The target is a GrpB family protein from Streptomycetaceae.

Target sequence: MADLDEPIHVVAPDPAWGDQGRTLVHDISAALRGLPVDVAHIGSTAVPGLEAKPVIDVQVGCPAGRIEVAVARIERLGFEWLGEAGVPGRQYLRRRSGLPANVHVVGRQGRLWADNLLFRDYLITHPDAVARYAAAKREAARRAPTLLAYSDLKAQIVAEIMGAARGAADGGRAS

Starting binder sequence: MRELTDEEFEDLLEQLQPLSKELYEAFEDYQNGDDDAFEEIAEIGSKMSEIIDQYSDVSGPKLQKVLRYFFESFINFMDAF

Here is the predicted structure of the unmutated complex.
């Protein structure tokens, strides 16, 4: 969970984020060995060239009956489990010792799994959308006095990008 | 920065409670695959944010309670993207 008292913190893109994400995906995959899960680096740090909060986000797609086991194994990597933290159907874990990271345990093939990948993949292939999102984040960070105001201003561009990404996925039928 | 009065706190609860219910329902629709639900979540969050904007001169524990109770879902959902 983002701390509601935390300052808004968006930094220039760091080329190390790609390798850091791959390393965390490997570590979590190893901890979850034998479970039928999918593991992916998501969020802005997964998109080359995009300004981001310097925290690696990894998503785990997990069957409903295996979520408790998955959470327990991720906790053994030093993550703190915070429950759903207000987002139904998502278990949230964070680690702030060493490299800051978040883990999101969601339903395998569920809506959150799919949408976070769609958002990431669209941005990876659309530099104009990356530029728009980065500009919107800079303006939101400059204008917003609070994390809530920042989240609200960000939500508009996020919804636009999700709509564009969904349209592009559907456009396979027209092209 | 001033503190929220008891009257202002009750007024906020009255305004935010129906939007909080709408937000919960939009999250359910989202989980059930409704294509419009993502935009609905963003719109409801914006309406709730507009209500809080009326108190831009306020800080303190009553406001922090309101933010944690009503806004945690919206903030944390958007943070993932």
């Amino acid at each position: 969970m983002a701390d509601l008292d935390e300052p808004i913190h968006v930094v220039a893109p760091d080329p190390a984020w790609g390798d850091q994400g791959r390393t965390l995906v490997h570590d979590i995959s190893a901890a979850l060995r034998g479970l039928p899960v999918d593991v992916a680096h998501i969020g802005s740090t997964a998109v080359p060239g995009l300004e981001a909060k310097p925290v690696i986000d990894v998503q785990v797609g997990c069957p409903a009956g295996r979520i408790e086991v998955a959470v327990a194994r991720i906790e053994r990597l030093g993550f703190e489990w915070l429950g759903e933290a207000g987002v139904p159907g998502r278990q949230y874990l964070r680690r702030r010792s060493g490299l800051p990271a978040n883990v999101h345990v969601v339903g395998r093939q569920g809506r959150l799994w799919a949408d976070n990948l769609l958002f990431r993949d669209y941005l990876i292939t659309h530099p104009d959308a990356v530029a728009r999102y980065a500009a919107a984040k800079r303006e939101a960070a400059r204008r917003a006095p609070t994390l809530l105001a920042y989240s609200d201003l960000k939500a508009q561009i996020v919804a636009e990008i999700m709509g564009a990404a969904r349209g592009a996925a559907d456009g396979g039928r027209a092209s | 920065m001033r503190e929220l009065t008891d009257e202002e706190f009750e007024d906020l609860l009255e305004q935010l409670q129906p939007l909080s219910k709408e937000l919960y329902e939009a999250f359910e629709d989202y989980q059930n695959g409704d294509d419009d639900a993502f935009e609905e979540i963003a719109e409801i969050g914006s309406k709730m944010s507009e209500i809080i904007d009326q108190y831009s001169d306020v800080s303190g524990p009553k406001l922090q309670k309101v933010l944690r109770y009503f806004f945690e879902s919206f903030i944390n959902f958007m943070d993932a993207f």

Every structure and binding outcome described here is a computational prediction, and none has been measured.

## Round 1: I75A+F81K

The binder substitutions I75A+F81K are strongly disfavored by the calculation, leaving the starting design as the current lead. There, I75 rests against target L4, L147 and L148, while the terminal F81 sits among target D115, N116, F119 and V158. The variant cannot be placed reliably, perhaps because it shrinks one hydrophobic anchor and puts a charge on the other.

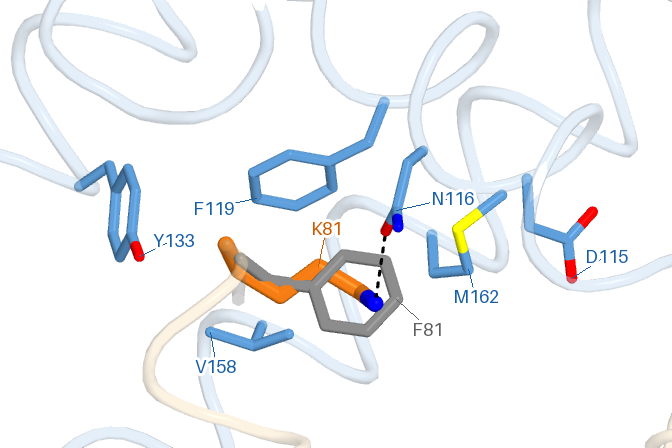
F81K near target N116, F119 and V158, with the old side chain gray, the new one orange and target residues blue. Dashes in these pictures mark polar contacts in a single prediction; the discussion ignores those that don't recur across predictions.

## Round 2: F27Y+F77G+F81Y

F27Y+F77G+F81Y is far inferior by the score, again with no dependable pose. In the lead, F27 touches target P88, and F77 covers target V87 and L112. Glycine removes that cover and may loosen helix 3, so the tyrosines cannot be judged separately.

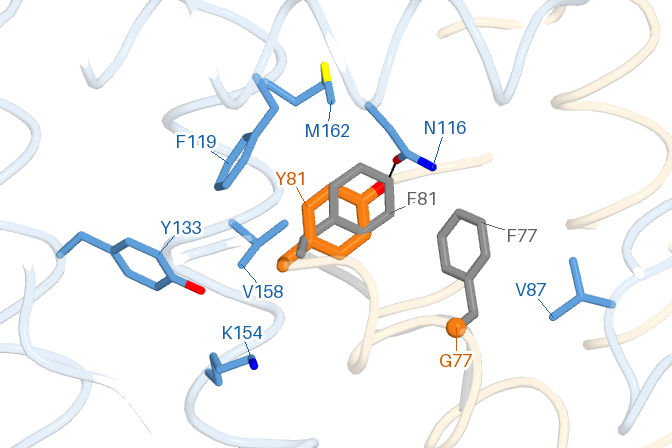
F81Y and F77G with target V87, N116, F119 and V158.

## Round 3: F71Y+F81Q

With F71Y+F81Q, the modelled interface deteriorates sharply. Y71 keeps the contact with target L148. Q81 still reaches target F119 and V158 and hydrogen-bonds to N116, but loses the backbone bond to Y133. Polar bonding may be poor compensation for a large nonpolar ring here.

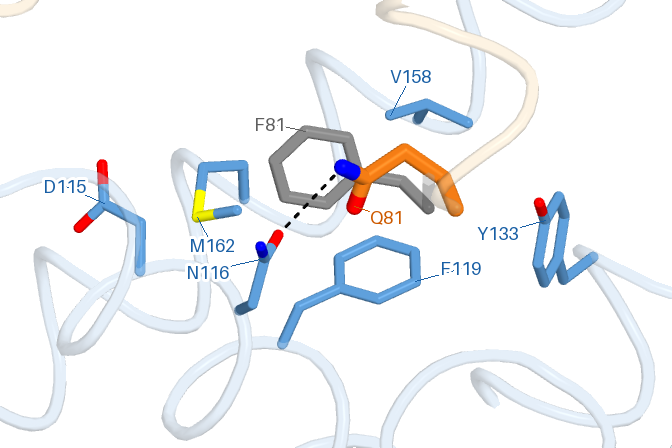
F81Q beside target N116, F119, Y133 and V158.

## Round 4: N76P+D79Y+F81I

N76P+D79Y+F81I underperforms badly in silico, and its placement is uncertain. The lead's N76 hydrogen-bonds to the backbone of target A85, and D79 forms a salt bridge with target K53. Both side chains are replaced along with the F81 ring, and proline probably distorts helix 3.

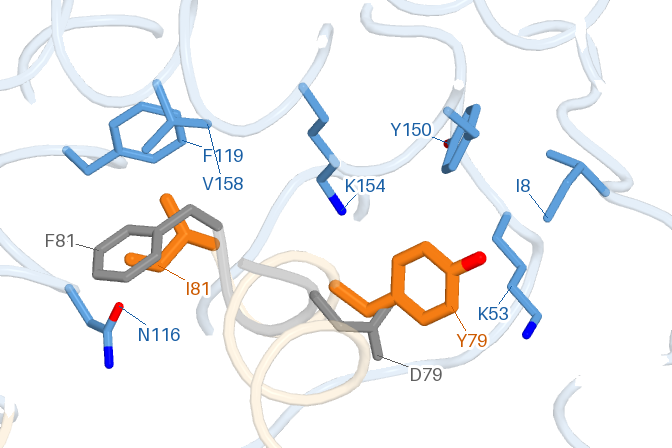
F81I and D79Y near target K53, F119, K154 and V158.

## Round 5: D35S+L67M+F71W

By the model, D35S+L67M+F71W is less likely to bind. S35 remains peripheral, M67 gains contact with target L148, and W71 preserves it. However, binder I52 loses L148, suggesting that the new side chains crowd a leucine already well covered.

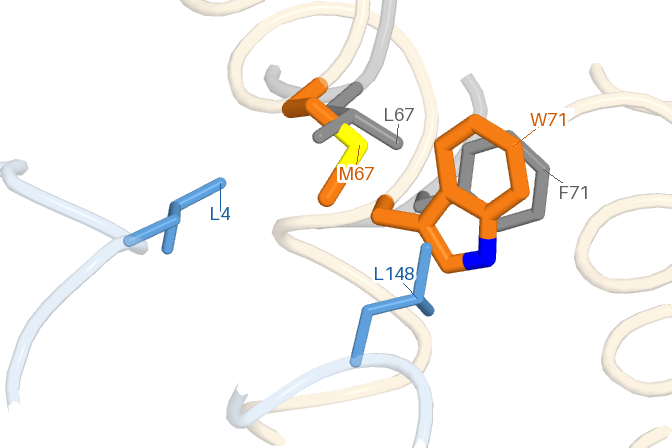
L67M and F71W near target L4 and L148.

## Round 6: D79N+A80M

D79N+A80M is favored by the calculation and becomes the current lead. In helix 3, N79 trades the salt bridge to target K53 for hydrogen bonds to target S151 and K154. Whereas A80 hardly reached the target, M80 lies against its R90, H104 and L112. The flexible methionine plausibly fills vacant space, although either substitution could account for the gain.

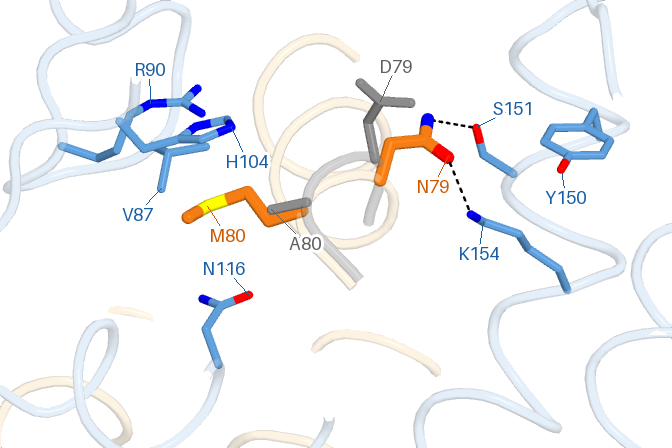
A80M and D79N among target R90, H104, S151 and K154.

## Round 7: Y30N+E72F+M80H

Against the new lead, Y30N+E72F+M80H is markedly inferior by the score. In helix 1, Y30 lies across target R111, L112 and D115; N30 retains only a hydrogen bond to D115. F72 adds contact with target L4 but loses the bond to the target's M1 backbone. H80 exchanges target R90 and L112 for hydrogen bonds to Q59 and N116. Lost packing at binder positions 30 and 80 may outweigh the new bonds.

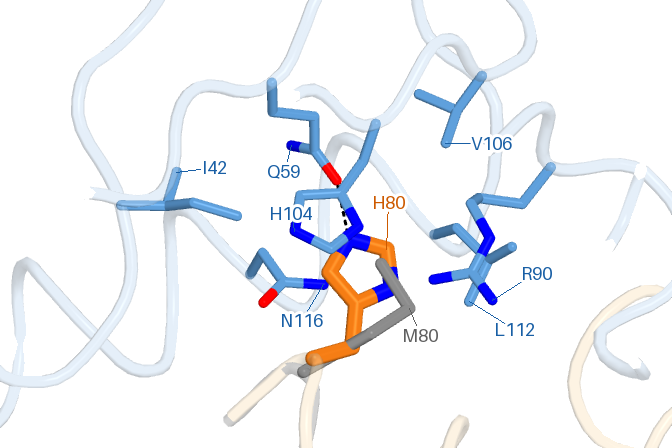
M80H amid target Q59, R90, H104, L112 and N116.

## Round 8: R68E+F74M

The modelled interface deteriorates with R68E+F74M. Despite its reversed charge, E68 still touches target M1 and L4. M74 keeps target D152 and A155 but releases L148, and binder N79 loses its hydrogen bonds. The broad phenylalanine ring may seat helix 3 better.

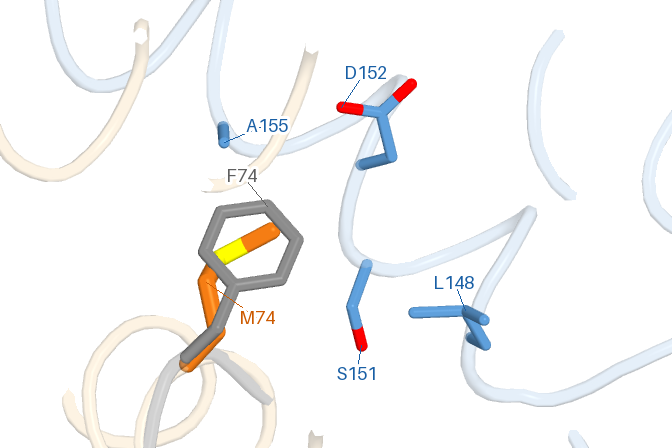
F74M facing target L148, D152 and A155.

## Round 9: Y30Q+F38N+I75W

Y30Q+F38N+I75W is much less likely to bind, by the model, and yields no trustworthy pose. The lead's F38, in helix 2, covers target V158, A159 and M162, a nonpolar patch ill suited to asparagine. The Y30 ring also disappears, and tryptophan may be too bulky at position 75.

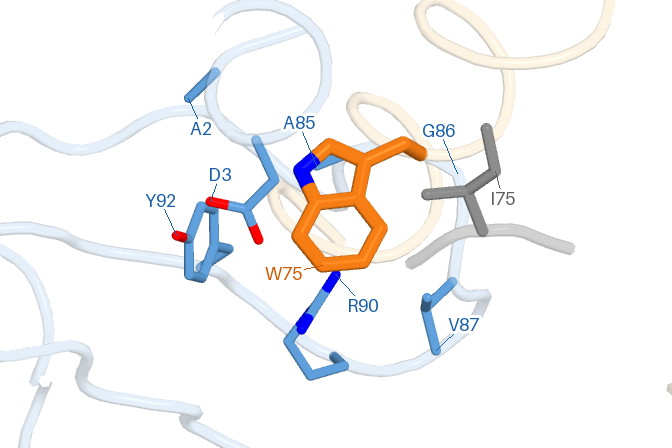
I75W laid onto the earlier design's pose, near target A85, G86, V87 and R90.

## Round 10: F74L+I75Q

F74L+I75Q underperforms in silico. L74 makes no consistent target contact, and Q75 keeps target L4 while losing L147 and L148. Together they appear to uncover the hydrophobic surface around L148.

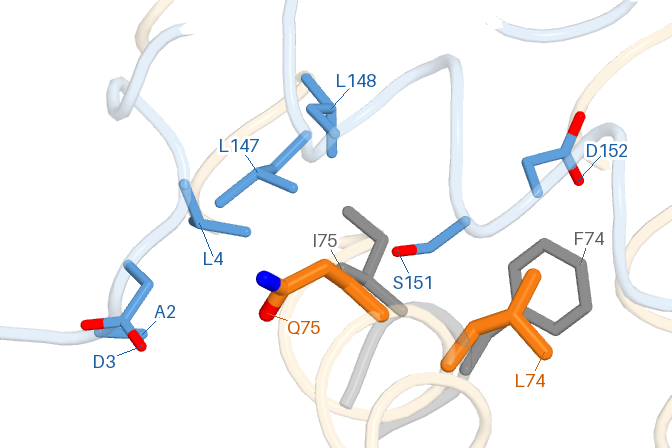
I75Q and F74L near target L4, L147, L148 and D152.

## Round 11: F27R+S49V+R68I

The calculation heavily disfavors F27R+S49V+R68I. R27 keeps target P88 and adds a hydrogen bond to the G86 backbone, while I68 retains target L4 but not M1. V49 gains target L148 but cannot hydrogen-bond to D152 as serine did, and binder F74 loses L148. These exchanges may contribute, but do not clearly explain so large a decline.

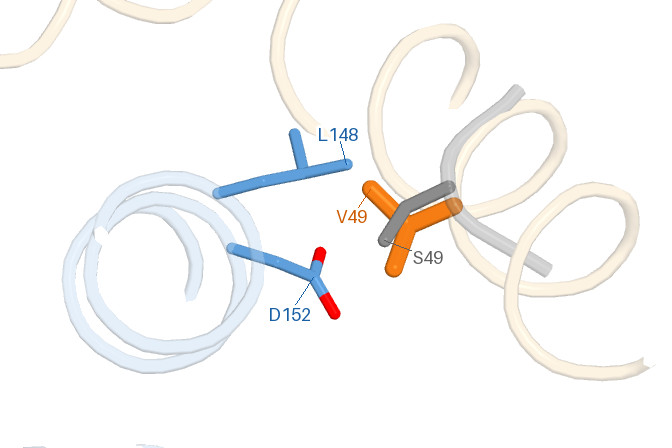
S49V beside target L148 and D152.

## Round 12: F38W+Y69L

F38W+Y69L is inferior by the score. W38 preserves the contacts with target V158, A159 and M162 and adds a hydrogen bond to D115; neither residue at position 69 engages the target steadily. Binder N79 loses its hydrogen bonds, so the larger ring may shift the fit.

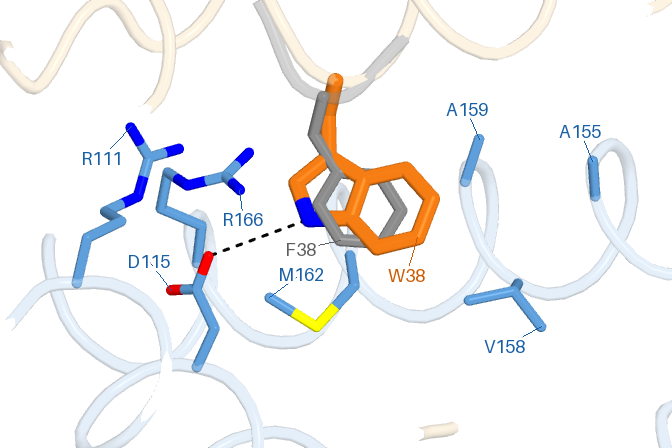
F38W against target D115, V158, A159 and M162.

## Round 13: F38Q+F74L

Under F38Q+F74L, the modelled interface deteriorates severely. Q38 hydrogen-bonds to target R166 but gives up V158, and L74 only grazes target L148 and D152. Removing both rings probably leaves this face of the target poorly covered.

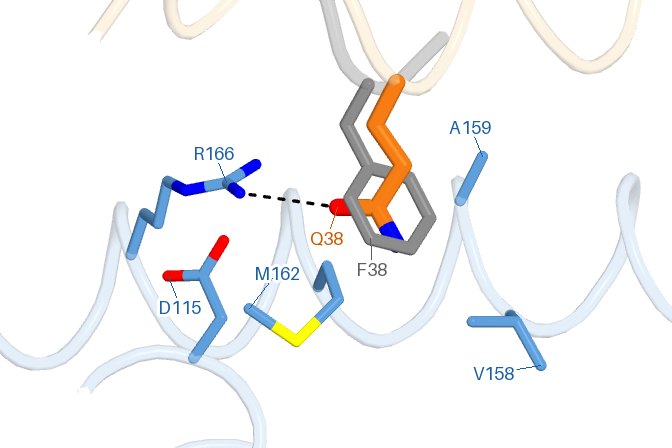
F38Q near target V158, A159, M162 and R166.

## Round 14: Y30F+E72S+M78Y

The model rates Y30F+E72S+M78Y less likely to bind. F30 keeps the ring contacts but lacks the hydroxyl that bonds to target D115. S72 largely withdraws from target M1, A85 and G86. Y78 adds target V158 to methionine's contact with A155, apparently too little to offset these losses.

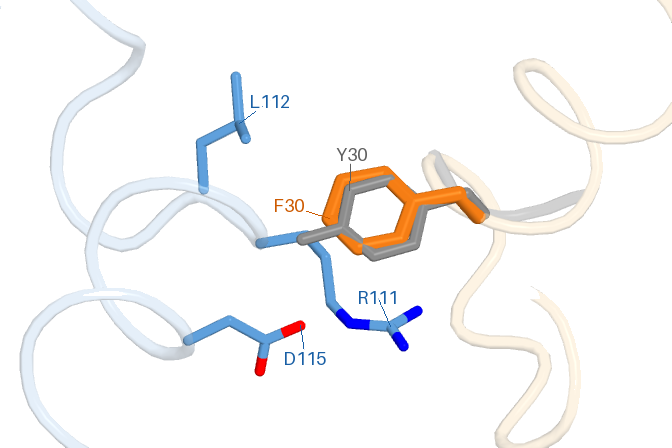
Y30F with target R111, L112 and D115.

## Round 15: Y30A+S73A

Y30A+S73A underperforms by a wide margin in silico. A30 scarcely reaches target R111 and D115, and binder D34 loses its backbone bond to R111. A73 still touches target G86 but no longer hydrogen-bonds to it. The missing ring is the likelier cause, given the other large declines when position 30 loses aromaticity.

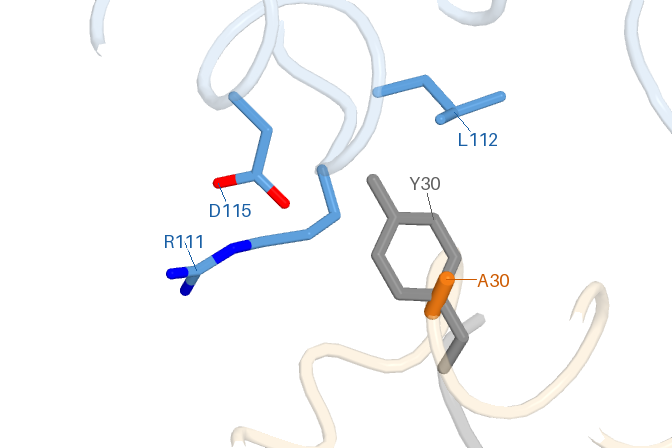
Y30A opposite target R111, L112 and D115.

## Round 16: Y30F+F38Y+S49A

Y30F+F38Y+S49A is disfavored by the calculation. F30 loses target D115, which Y38 now hydrogen-bonds to while leaving V158. Binder S46 and A49 make no hydrogen bond to target D152, so that carboxylate may be left without suitable partners.

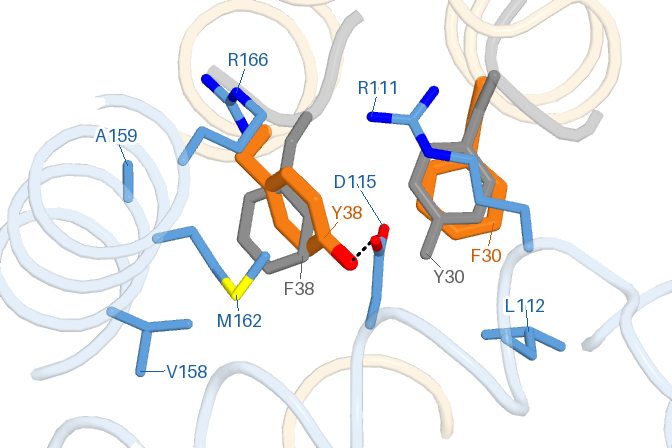
F38Y and Y30F around target R111, D115, V158 and M162.

## Round 17: A42V+S73G+M78I

A42V+S73G+M78I outperforms the current lead in silico and replaces it. V42 turns a marginal contact with target A155 into a firm one, and I78 extends from A155 to target S151 and K154. G73 gives up the hydrogen bond to target G86, which is evidently dispensable in this combination. Closer packing around A155 is a plausible explanation, though no substitution is isolated.

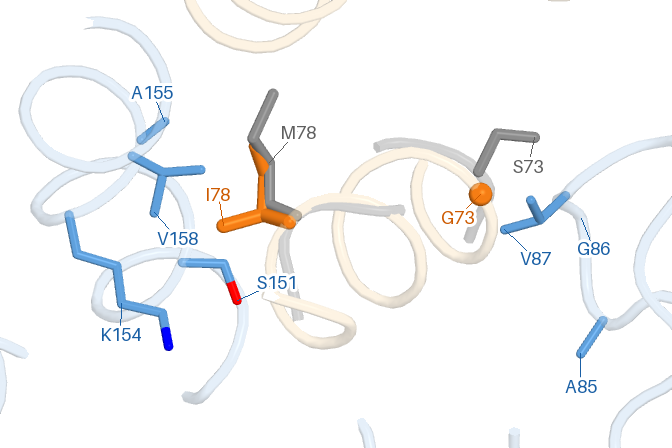
M78I and S73G with target G86, S151, K154 and A155.

## What the predictions favor

The best design overall carries A42V+S73G+M78I+D79N+A80M, and its interface is predicted with confidence.

Final binder sequence: MRELTDEEFEDLLEQLQPLSKELYEAFEDYQNGDDDAFEEIVEIGSKMSEIIDQYSDVSGPKLQKVLRYFFEGFINFINMF

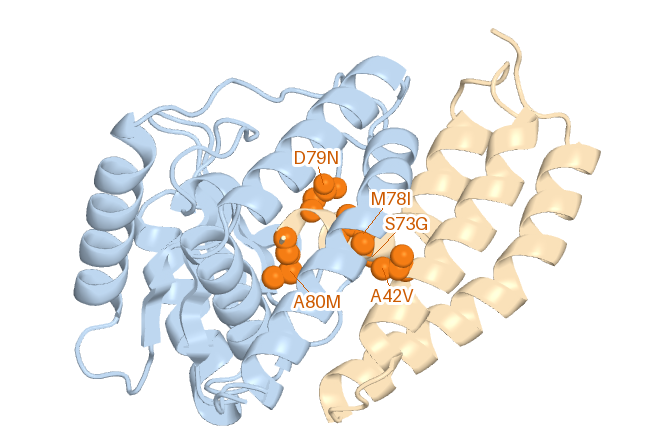
The final complex, with the target pale blue, the binder pale orange and side chains that differ from the start as orange spheres.

Because substitutions always come in groups, preferences at single positions remain inferences. The predictions favor an aromatic framework: binder Y30 against target R111, L112 and D115; F38 on target V158, A159 and M162; F74 across target L148, D152 and A155; and F81 beside target F119 and V158. Binder F71 and I75 cover target L148, while F77 covers target V87 and L112.

Around this framework, the model prefers moderate hydrophobic side chains where space remains: binder V42 and I78 at target A155, and M80 toward target R90, H104 and L112. Small polar residues suit the polar partners, with binder S46 and S49 bonding to target D152, and N79 to target S151 and K154.

The calculations argue against small or polar replacements for the hydrophobic anchors, larger rings at binder positions 38 and 71, proline at 76 and glycine at 77. A new hydrogen bond gained at the expense of nonpolar packing is generally a poor trade for predicted binding to this target.